# Editing a nanobody against an allophanate hydrolase C-terminal domain-containing protein

A small alanine near the end of the target, an allophanate hydrolase C-terminal domain-containing protein, sits among phenylalanine, threonine and lysine side chains from a 119-residue nanobody. All structures and binding effects here are computed, and would need experiments to confirm them.

Target sequence: MKELFVNGTLMRGLELHSNLSDAEFIGEFKTAPCYRLYSIDDIHPGMYEIASDETNGVSVAGEIYRMSDECWAKVESGEPPYLYCGPVKLDDGRTVDGILFPREKAEGIHKDISDLGDWRIYEASKA

Starting binder: QVQLVESGGGLVQAGGSLRLSCTASGRTSSLEFYAWFRQAPGKEREFLATVLFIGDRRYYMDSVKGRFTISRDKGKNTVYLQMDSLKPEDTAVYYCTASAEHQNRKKYWGQGTQVTVSS

Computed backbone of the complex, before any changes:
Amino acid sequence: MKELFVNGTLMRGLELHSNLSDAEFIGEFKTAPCYRLYSIDDIHPGMYEIASDETNGVSVAGEIYRMSDECWAKVESGEPPYLYCGPVKLDDGRTVDGILFPREKAEGIHKDISDLGDWRIYEASKA
Amino acid sequence: QVQLVESGGGLVQAGGSLRLSCTASGRTSSLEFYAWFRQAPGKEREFLATVLFIGDRRYYMDSVKGRFTISRDKGKNTVYLQMDSLKPEDTAVYYCTASAEHQNRKKYWGQGTQVTVSS
């Protein structure tokens, strides 16, 4: 069984959530304040960890799911380009697997939504 | 389809308070959030606050944080915006919105209600 932190369209009520149909919802969580969040083509978020000497990080809201290896493979096969699984620090001191996006594919290219820190809030904020 | 109707707007003096209401009708069972926006003359529509049904979480933009409070009544399908310590720059048409389907990014909008804050 594997646990995954998700902060985008896999979350409850969002477009890709059905890919988690066999996963157990663990709860709502926030990352440590060392991440930046972007809207990638206004389709999904992209999150990356800032460098250790940077201070402009924010906490990003998300959810944790527990799943089988079979469900994990289904989730990975359904992810858009460049999203990948990697270590994500939580604000409670734990590190879990989470969905990340390469900094060089986001910064300076896509819309920075770090001040909102939450994909659902971003969606609500669009006119 | 969802229909939204705002009420509670009007004229108030600076420092005063107003409570806006927005009632949703129609296919409301799949709504995921309510939000409030406003539009002052000659300006872009501005997001103010939202309540997300998941986790019952509320978020406020800095321009209104501490002065405005969003809340809802699940039984009445109604969202409220309590506006305190009003300033002339709060003068705008206020709109409520709701969304039933995130994947389609479809939002429903009310007709708007005018709030005028006199100095």

Numbering is sequential along each chain and follows no antibody scheme. The alanine is target Ala124, in a helix that also carries Arg120, Ile121 and Glu123. The binder meets this region with its framework and its variable loops, CDR1, CDR2 and CDR3. Every edit is to the binder, and each mutant is compared with the reference, the best design so far.

## Phe33Ser/Tyr59Ser

Problem: Rate Phe33Ser/Tyr59Ser as positive, negative or null for predicted affinity.

Solution: Negative, most likely. In CDR1, Phe33 rests against target Ala124, which serine hardly reaches. In CDR2, Tyr59 covers target Leu116 and Ile121, while serine keeps only Ile121. Lost nonpolar contact is a plausible cause, though the two edits cannot be separated. The start remains the reference.

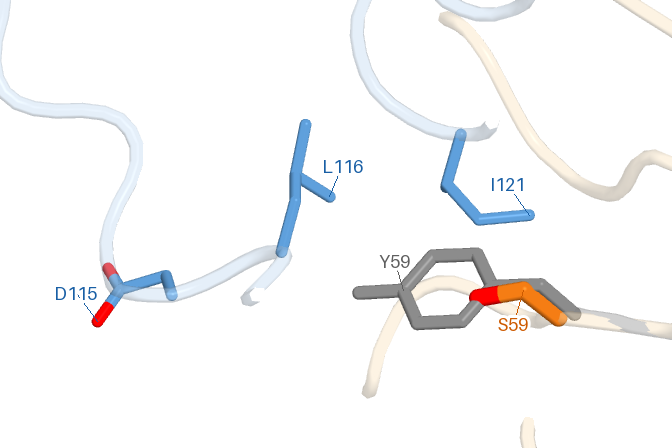
Tyr59Ser beside target Asp115, Leu116 and Ile121, with the old side chain gray, the new one orange and target residues blue. Throughout, dashed lines are the polar contacts of just the one model drawn; the description keeps to bonds found in a majority of the models.

## Gly55Arg

Problem: Does the Gly55Arg mutant lose affinity for the target?

Solution: Yes, a large loss is predicted. Gly55 in CDR2 only brushes target Glu28. Arginine forms salt bridges with target Glu28 and Glu63, but also brings its positive charge near target Arg12 and Arg120. Repulsion or added bulk may outweigh the new attractions.

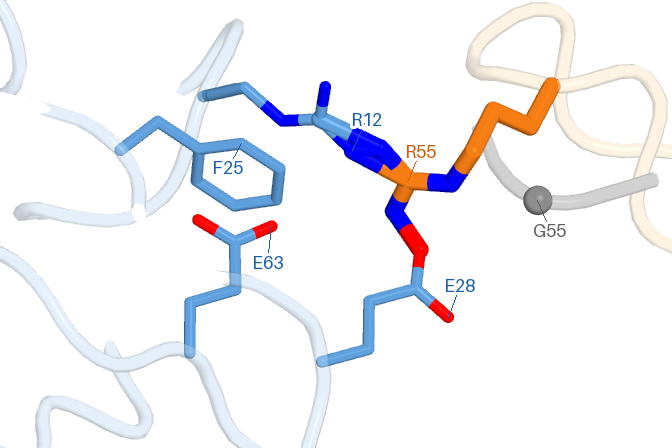
Gly55Arg with target Arg12, Phe25, Glu28 and Glu63.

## Ile54Val/Arg105Ser

Problem: Does Ile54Val/Arg105Ser strengthen the binder's hold on the target?

Solution: No, predicted binding stays roughly where it was. Ile54 in CDR2 lies against target Arg12 and Arg120, and the shorter valine retains Arg120. In CDR3, serine gives up the salt bridges from Arg105 to target Glu15 and Glu123, with no evident net cost. Neither edit is kept.

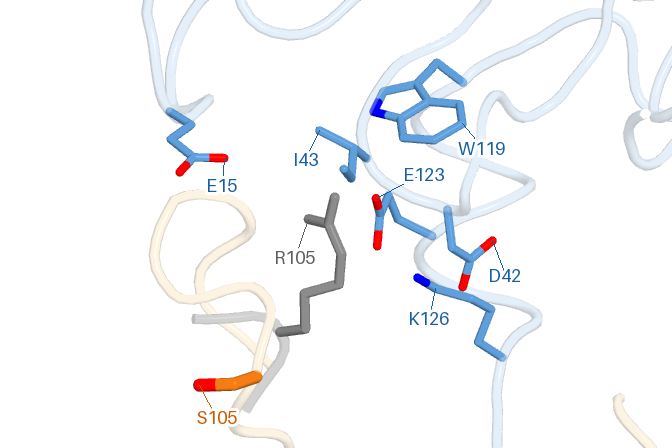
Arg105Ser with target Glu15, Asp42, Ile43 and Glu123.

## Leu52Arg

Problem: Is binding gained or reduced with Leu52Arg?

Solution: Greatly reduced, by prediction. Leu52 in CDR2 leans on target Arg120. The mutant cannot be placed reliably on the target, so its contacts are unknown. A positive charge replacing a nonpolar group beside an arginine is a reasonable suspect.

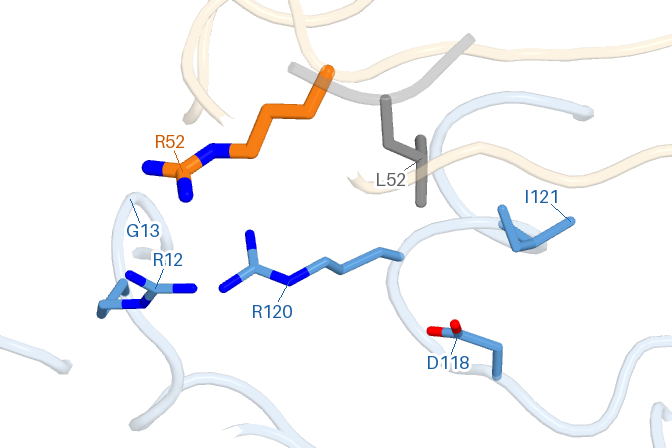
Leu52Arg with target Arg12, Asp118, Arg120 and Ile121.

## Arg105Ser

Problem: Rate Arg105Ser alone as positive, negative or null for predicted affinity.

Solution: Null, most likely, so the reference stands. Serine makes no lasting contact, losing the salt bridges to target Glu15 and Glu123 and the hydrogen bonds to the backbone of target Asp42 and Ile43. Those bonds may be offset by the cost of stripping water from charged groups and by repulsion from target Lys126. The matching result for Ile54Val/Arg105Ser suggests that valine at 54 is also tolerated.

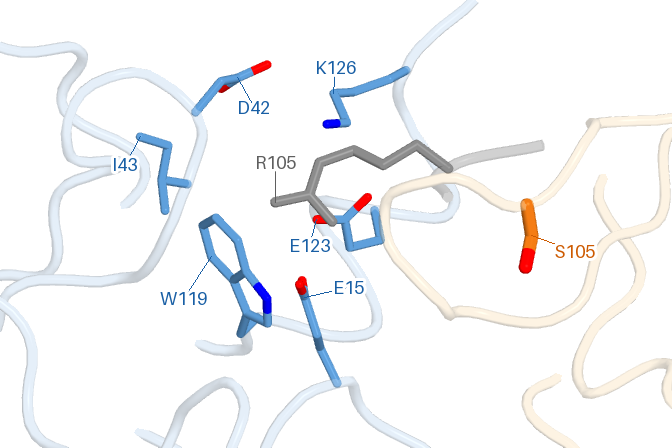
Arg105Ser with target Glu15, Trp119, Glu123 and Lys126.

## Tyr59Val

Problem: Does the Tyr59Val mutant lose affinity?

Solution: Yes, computed affinity falls sharply. Valine still meets target Ile121 but no longer reaches target Leu116. This single edit suggests that being nonpolar is not enough here, and that the ring's reach across both residues matters.

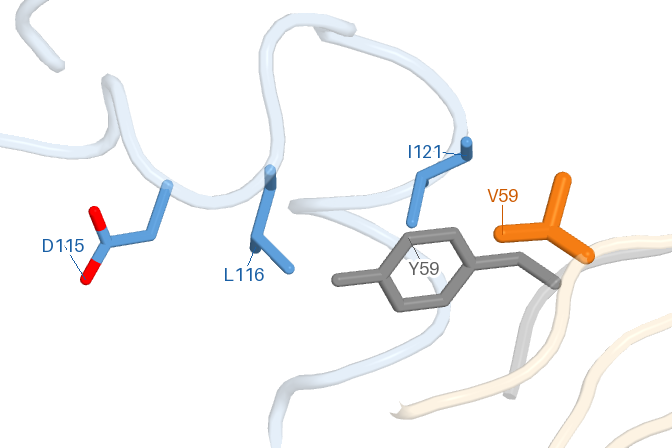
Tyr59Val with target Asp115, Leu116 and Ile121.

## Tyr59Thr/Lys107Tyr

Problem: Does Tyr59Thr/Lys107Tyr strengthen binding?

Solution: No, binding is predicted to get much weaker. Lys107 in CDR3 donates hydrogen bonds to the backbone of target Glu123, Ala124 and Lys126, where the helix ends. Tyrosine is unlikely to reproduce that arrangement, and threonine removes the ring at 59. No dependable pose emerges, so either explanation remains conjecture.

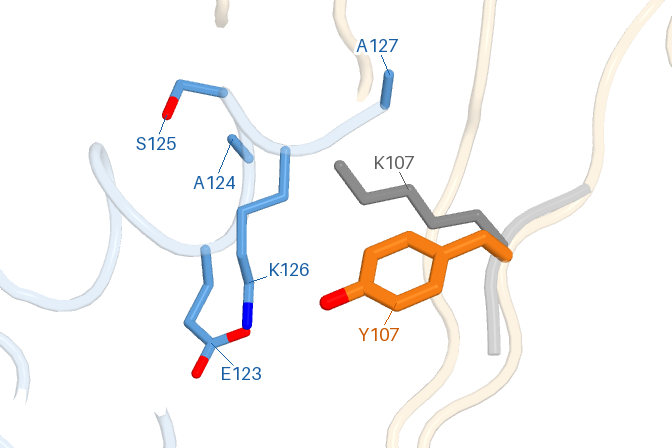
Lys107Tyr, with the mutant laid onto the earlier design's pose, beside target Glu123 through Ala127.

## Gly55Tyr

Problem: Is binding gained or reduced with Gly55Tyr?

Solution: Reduced, in the prediction. Where glycine made almost no contact, tyrosine lies against target Arg12, Glu28 and Arg120. However, binder Ile54 loses its contact with target Arg120, and binder Arg57 now sits near that like charge. The ring may gain its contacts at its neighbours' expense.

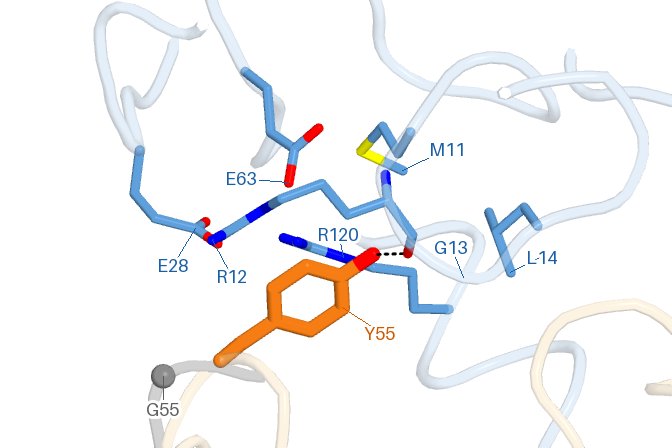
Gly55Tyr with target Arg12, Glu28, Glu63 and Arg120.

## Glu32Thr/Asn104Gly

Problem: Rate Glu32Thr/Asn104Gly as positive, negative or null for predicted affinity.

Solution: Positive, most likely, and this mutant becomes the reference. Position 32 in CDR1 loses a faint contact with target Gly13, while position 104 in CDR3 gains one with target Glu123. Binder Arg57 is also no longer close to the like charge of target Lys30. These small shifts do not clearly explain the gain, and neither edit can claim it alone.

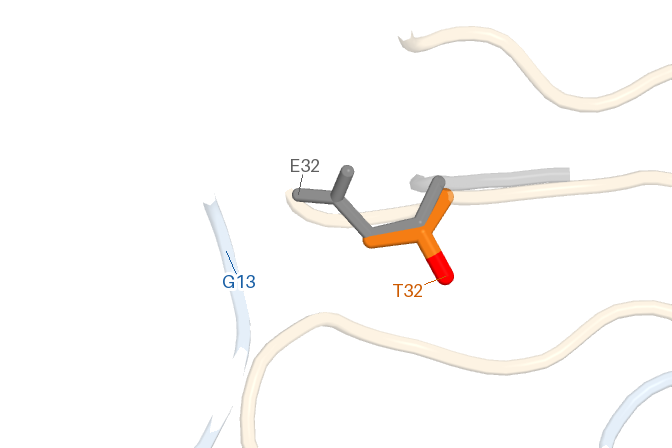
Glu32Thr with target Gly13.

## Ala35Val

Problem: Does the Ala35Val mutant lose affinity for the target?

Solution: Yes, the predicted loss is large. Ala35 in CDR1 just grazes target Ala124. Valine presses against it, and binder Phe47 in the framework loses its own contact with that alanine. The space around the target's methyl group appears too tight for a branched side chain at 35.

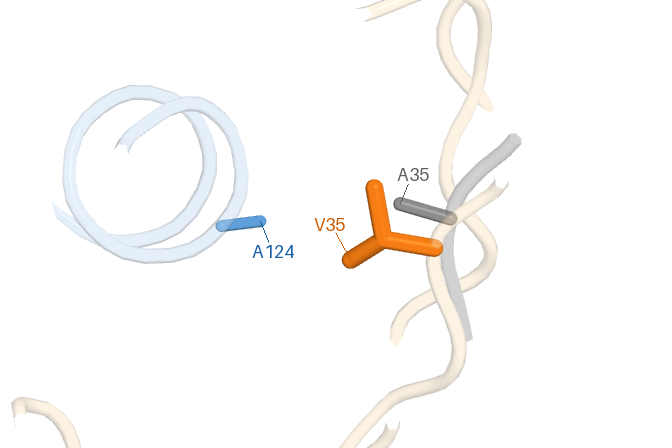
Ala35Val with target Ala124.

## Leu52Val/His102Met

Problem: Does Leu52Val/His102Met strengthen the binder's hold?

Solution: No, modelled binding gets weaker. Valine keeps the contact with target Arg120, and methionine in CDR3 settles against target Leu14, which His102 only skims in the reference. Binder Tyr59 gains a hydrogen bond to the backbone of target Asp115, but binder Phe47 loses target Ala124. A shifted fit around the helix may be responsible, through either edit.

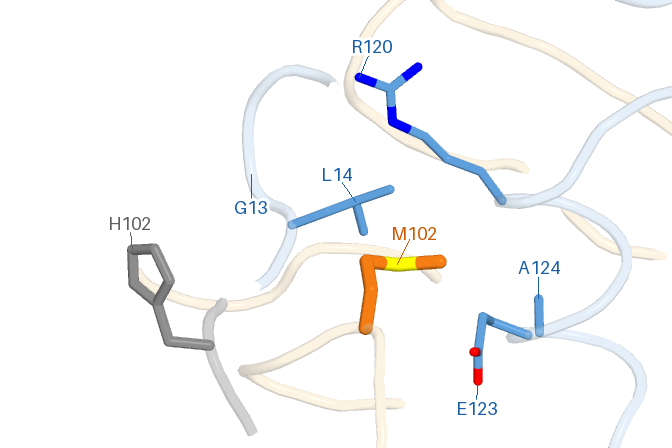
His102Met, with the old binder laid onto the new pose, beside target Gly13, Leu14, Arg120 and Glu123.

## His102Thr/Gly104Asn/Lys107Trp

Problem: Is binding gained or reduced with His102Thr/Gly104Asn/Lys107Trp?

Solution: Predicted binding is much reduced. Thr102 makes only slight contact, and the restored Asn104 makes none that lasts. Tryptophan lies on target Lys126 and Ala127 but lacks the lysine's hydrogen bonds to the target backbone. Binder Phe37 also loses target Lys126, and binder Phe47 loses target Ala124. Disruption at the helix end is a likely cause, although Lys107Trp is not tested alone.

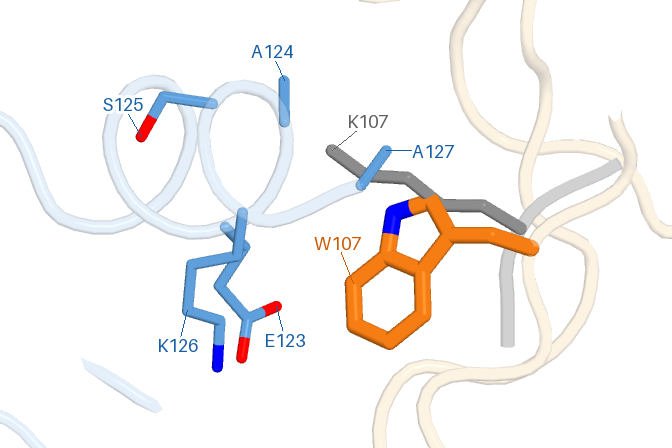
Lys107Trp with target Glu123 through Ala127.

## Ile54Leu/Gly55Asp/Tyr59His

Problem: Rate Ile54Leu/Gly55Asp/Tyr59His as positive, negative or null for predicted affinity.

Solution: Negative, most likely. Leucine keeps target Arg12 but loses target Arg120, aspartate puts a negative charge beside target Glu28, and histidine touches target Ile121 without reaching Leu116. Any of these CDR2 changes could contribute.

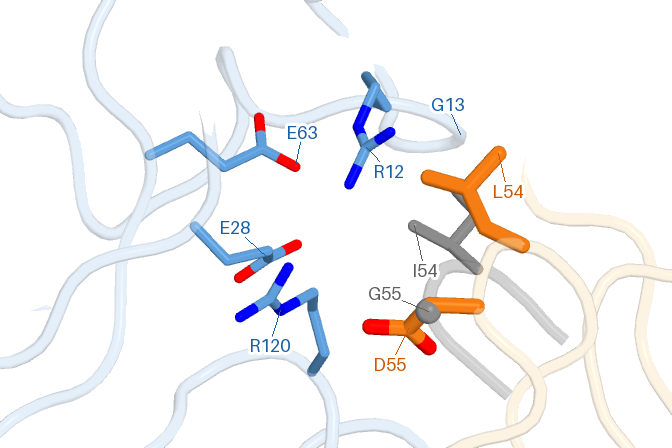
Ile54Leu/Gly55Asp with target Arg12, Glu28, Glu63 and Arg120.

## Gly55Asn

Problem: Does the Gly55Asn mutant lose affinity?

Solution: No, it is predicted to gain affinity, and it becomes the reference. Asparagine rests against target Glu28 and hydrogen-bonds to it, while binder Leu52 adds contact with target Ile121. A modest, neutral amide seems to suit this patch of mixed charges, offering a donor without the charge of arginine or aspartate or the bulk of tyrosine.

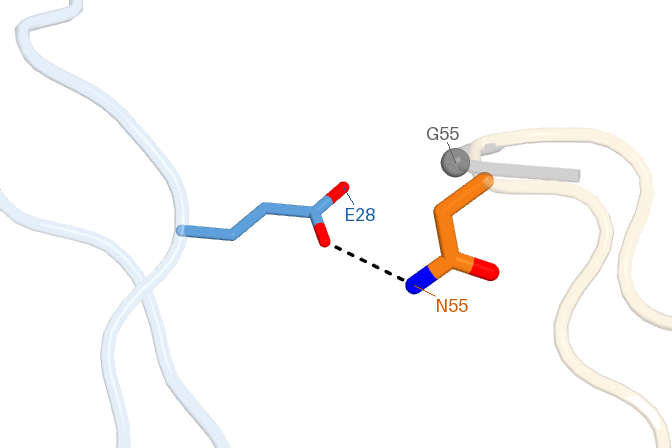
Gly55Asn with target Glu28.

## Ile54Arg

Problem: Does Ile54Arg strengthen the binder's hold on the target?

Solution: No, computed binding gets far weaker. Isoleucine lies against target Arg12 and Arg120. Arginine keeps only the first of these and brings a like charge to it. Together with the apparent tolerance of valine, this suggests that a compact nonpolar side chain fits the position.

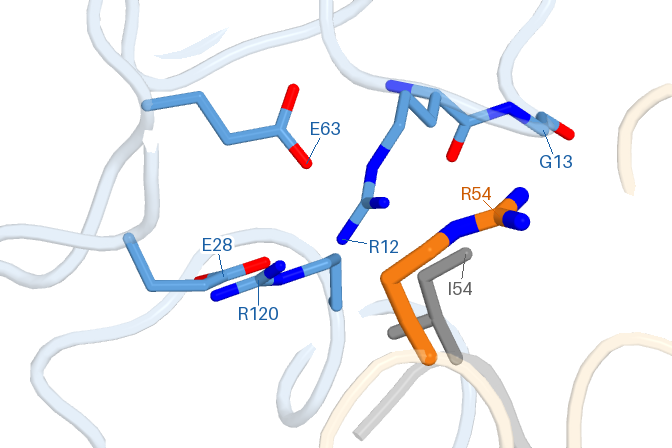
Ile54Arg with target Arg12, Glu28, Glu63 and Arg120.

## Arg57Gln/Tyr59Gly/Glu101Arg

Problem: Is binding gained or reduced with Arg57Gln/Tyr59Gly/Glu101Arg?

Solution: A steep reduction is predicted. Glutamine in CDR2 removes a like charge near target Lys30, but forfeits a salt bridge to target Asp118 and close contact with target Ile121. Glycine at 59 leaves target Leu116 and scarcely meets Ile121. In CDR3, Arg101 touches target Gly13 more lightly than glutamate does. Losing the tyrosine ring again could explain much of the drop, though the other edits may add to it.

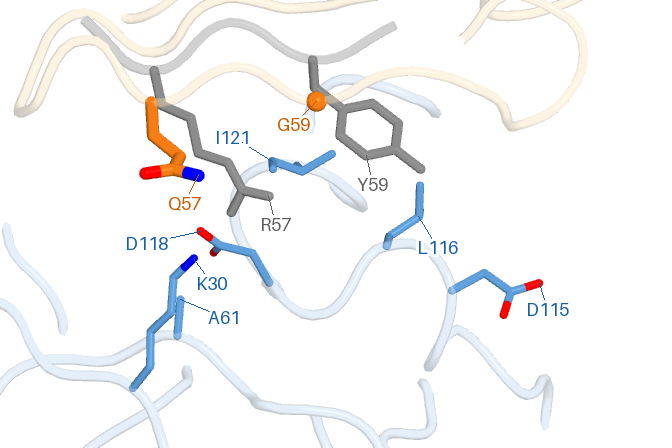
Arg57Gln/Tyr59Gly with target Lys30, Leu116, Asp118 and Ile121.

## Tyr34Ile/Glu101Val/Lys107Arg

Problem: Rate Tyr34Ile/Glu101Val/Lys107Arg as positive, negative or null for predicted affinity.

Solution: Positive, most likely, and all three edits are kept. Position 34 in CDR1 has no stable target contact before or after, and Val101 loosens the contact with target Gly13. Arg107 preserves the hydrogen bonds to the backbone of target Glu123, Ala124 and Lys126, as suits a positive donor near the exposed carbonyls of a helix end. The contacts do not reveal which edit helps, or why.

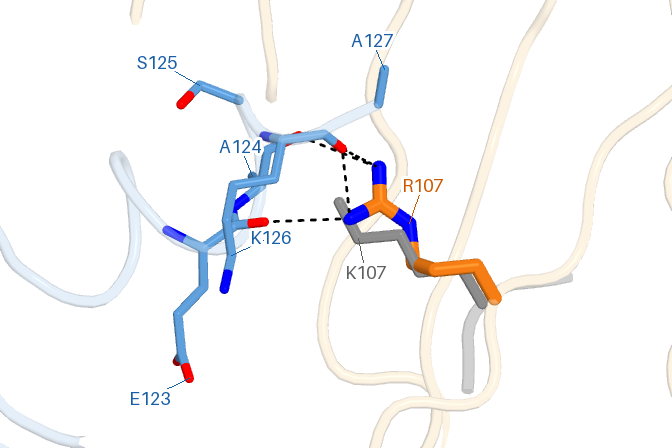
Lys107Arg with target Glu123 through Ala127.

## What this target wants from a binder

The best design carries Glu32Thr/Tyr34Ile/Gly55Asn/Glu101Val/Asn104Gly/Lys107Arg. It is predicted to bind far better than the start, and its interface is modelled with confidence.

Final binder: QVQLVESGGGLVQAGGSLRLSCTASGRTSSLTFIAWFRQAPGKEREFLATVLFINDRRYYMDSVKGRFTISRDKGKNTVYLQMDSLKPEDTAVYYCTASAVHQGRKRYWGQGTQVTVSS

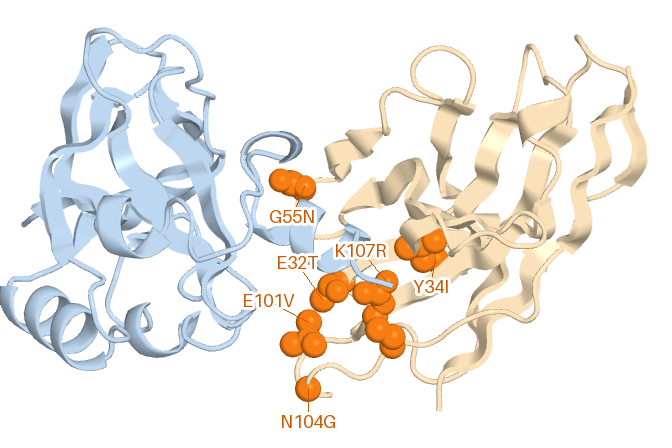
The whole final complex, with the target pale blue, the binder pale orange and side chains that differ from the start as orange spheres.

The predictions favor a close fit around the target's last helix and tail. Binder Phe33, Phe47 and Thr50 surround target Ala124, with a small alanine at 35 leaving room, while binder Phe37 and Trp109 cover the tail. Position 107 is best served by a long, positive donor, lysine or arginine, reaching the target backbone.

In CDR2, they favor tyrosine at 59 across target Leu116 and Ile121, aliphatic side chains at 52 and 54 against the target's arginines, and a neutral asparagine at 55 for target Glu28. Binder Arg57 pairs with target Asp118, though its worth is not isolated, and the starting salt bridges of binder Arg105 appear dispensable.

They disfavor arginine at binder positions 52, 54 and 55, extra bulk at 35, smaller side chains at 59 and, less certainly, aromatic rings at 107. New contacts that displace existing ones tend to lower predicted affinity.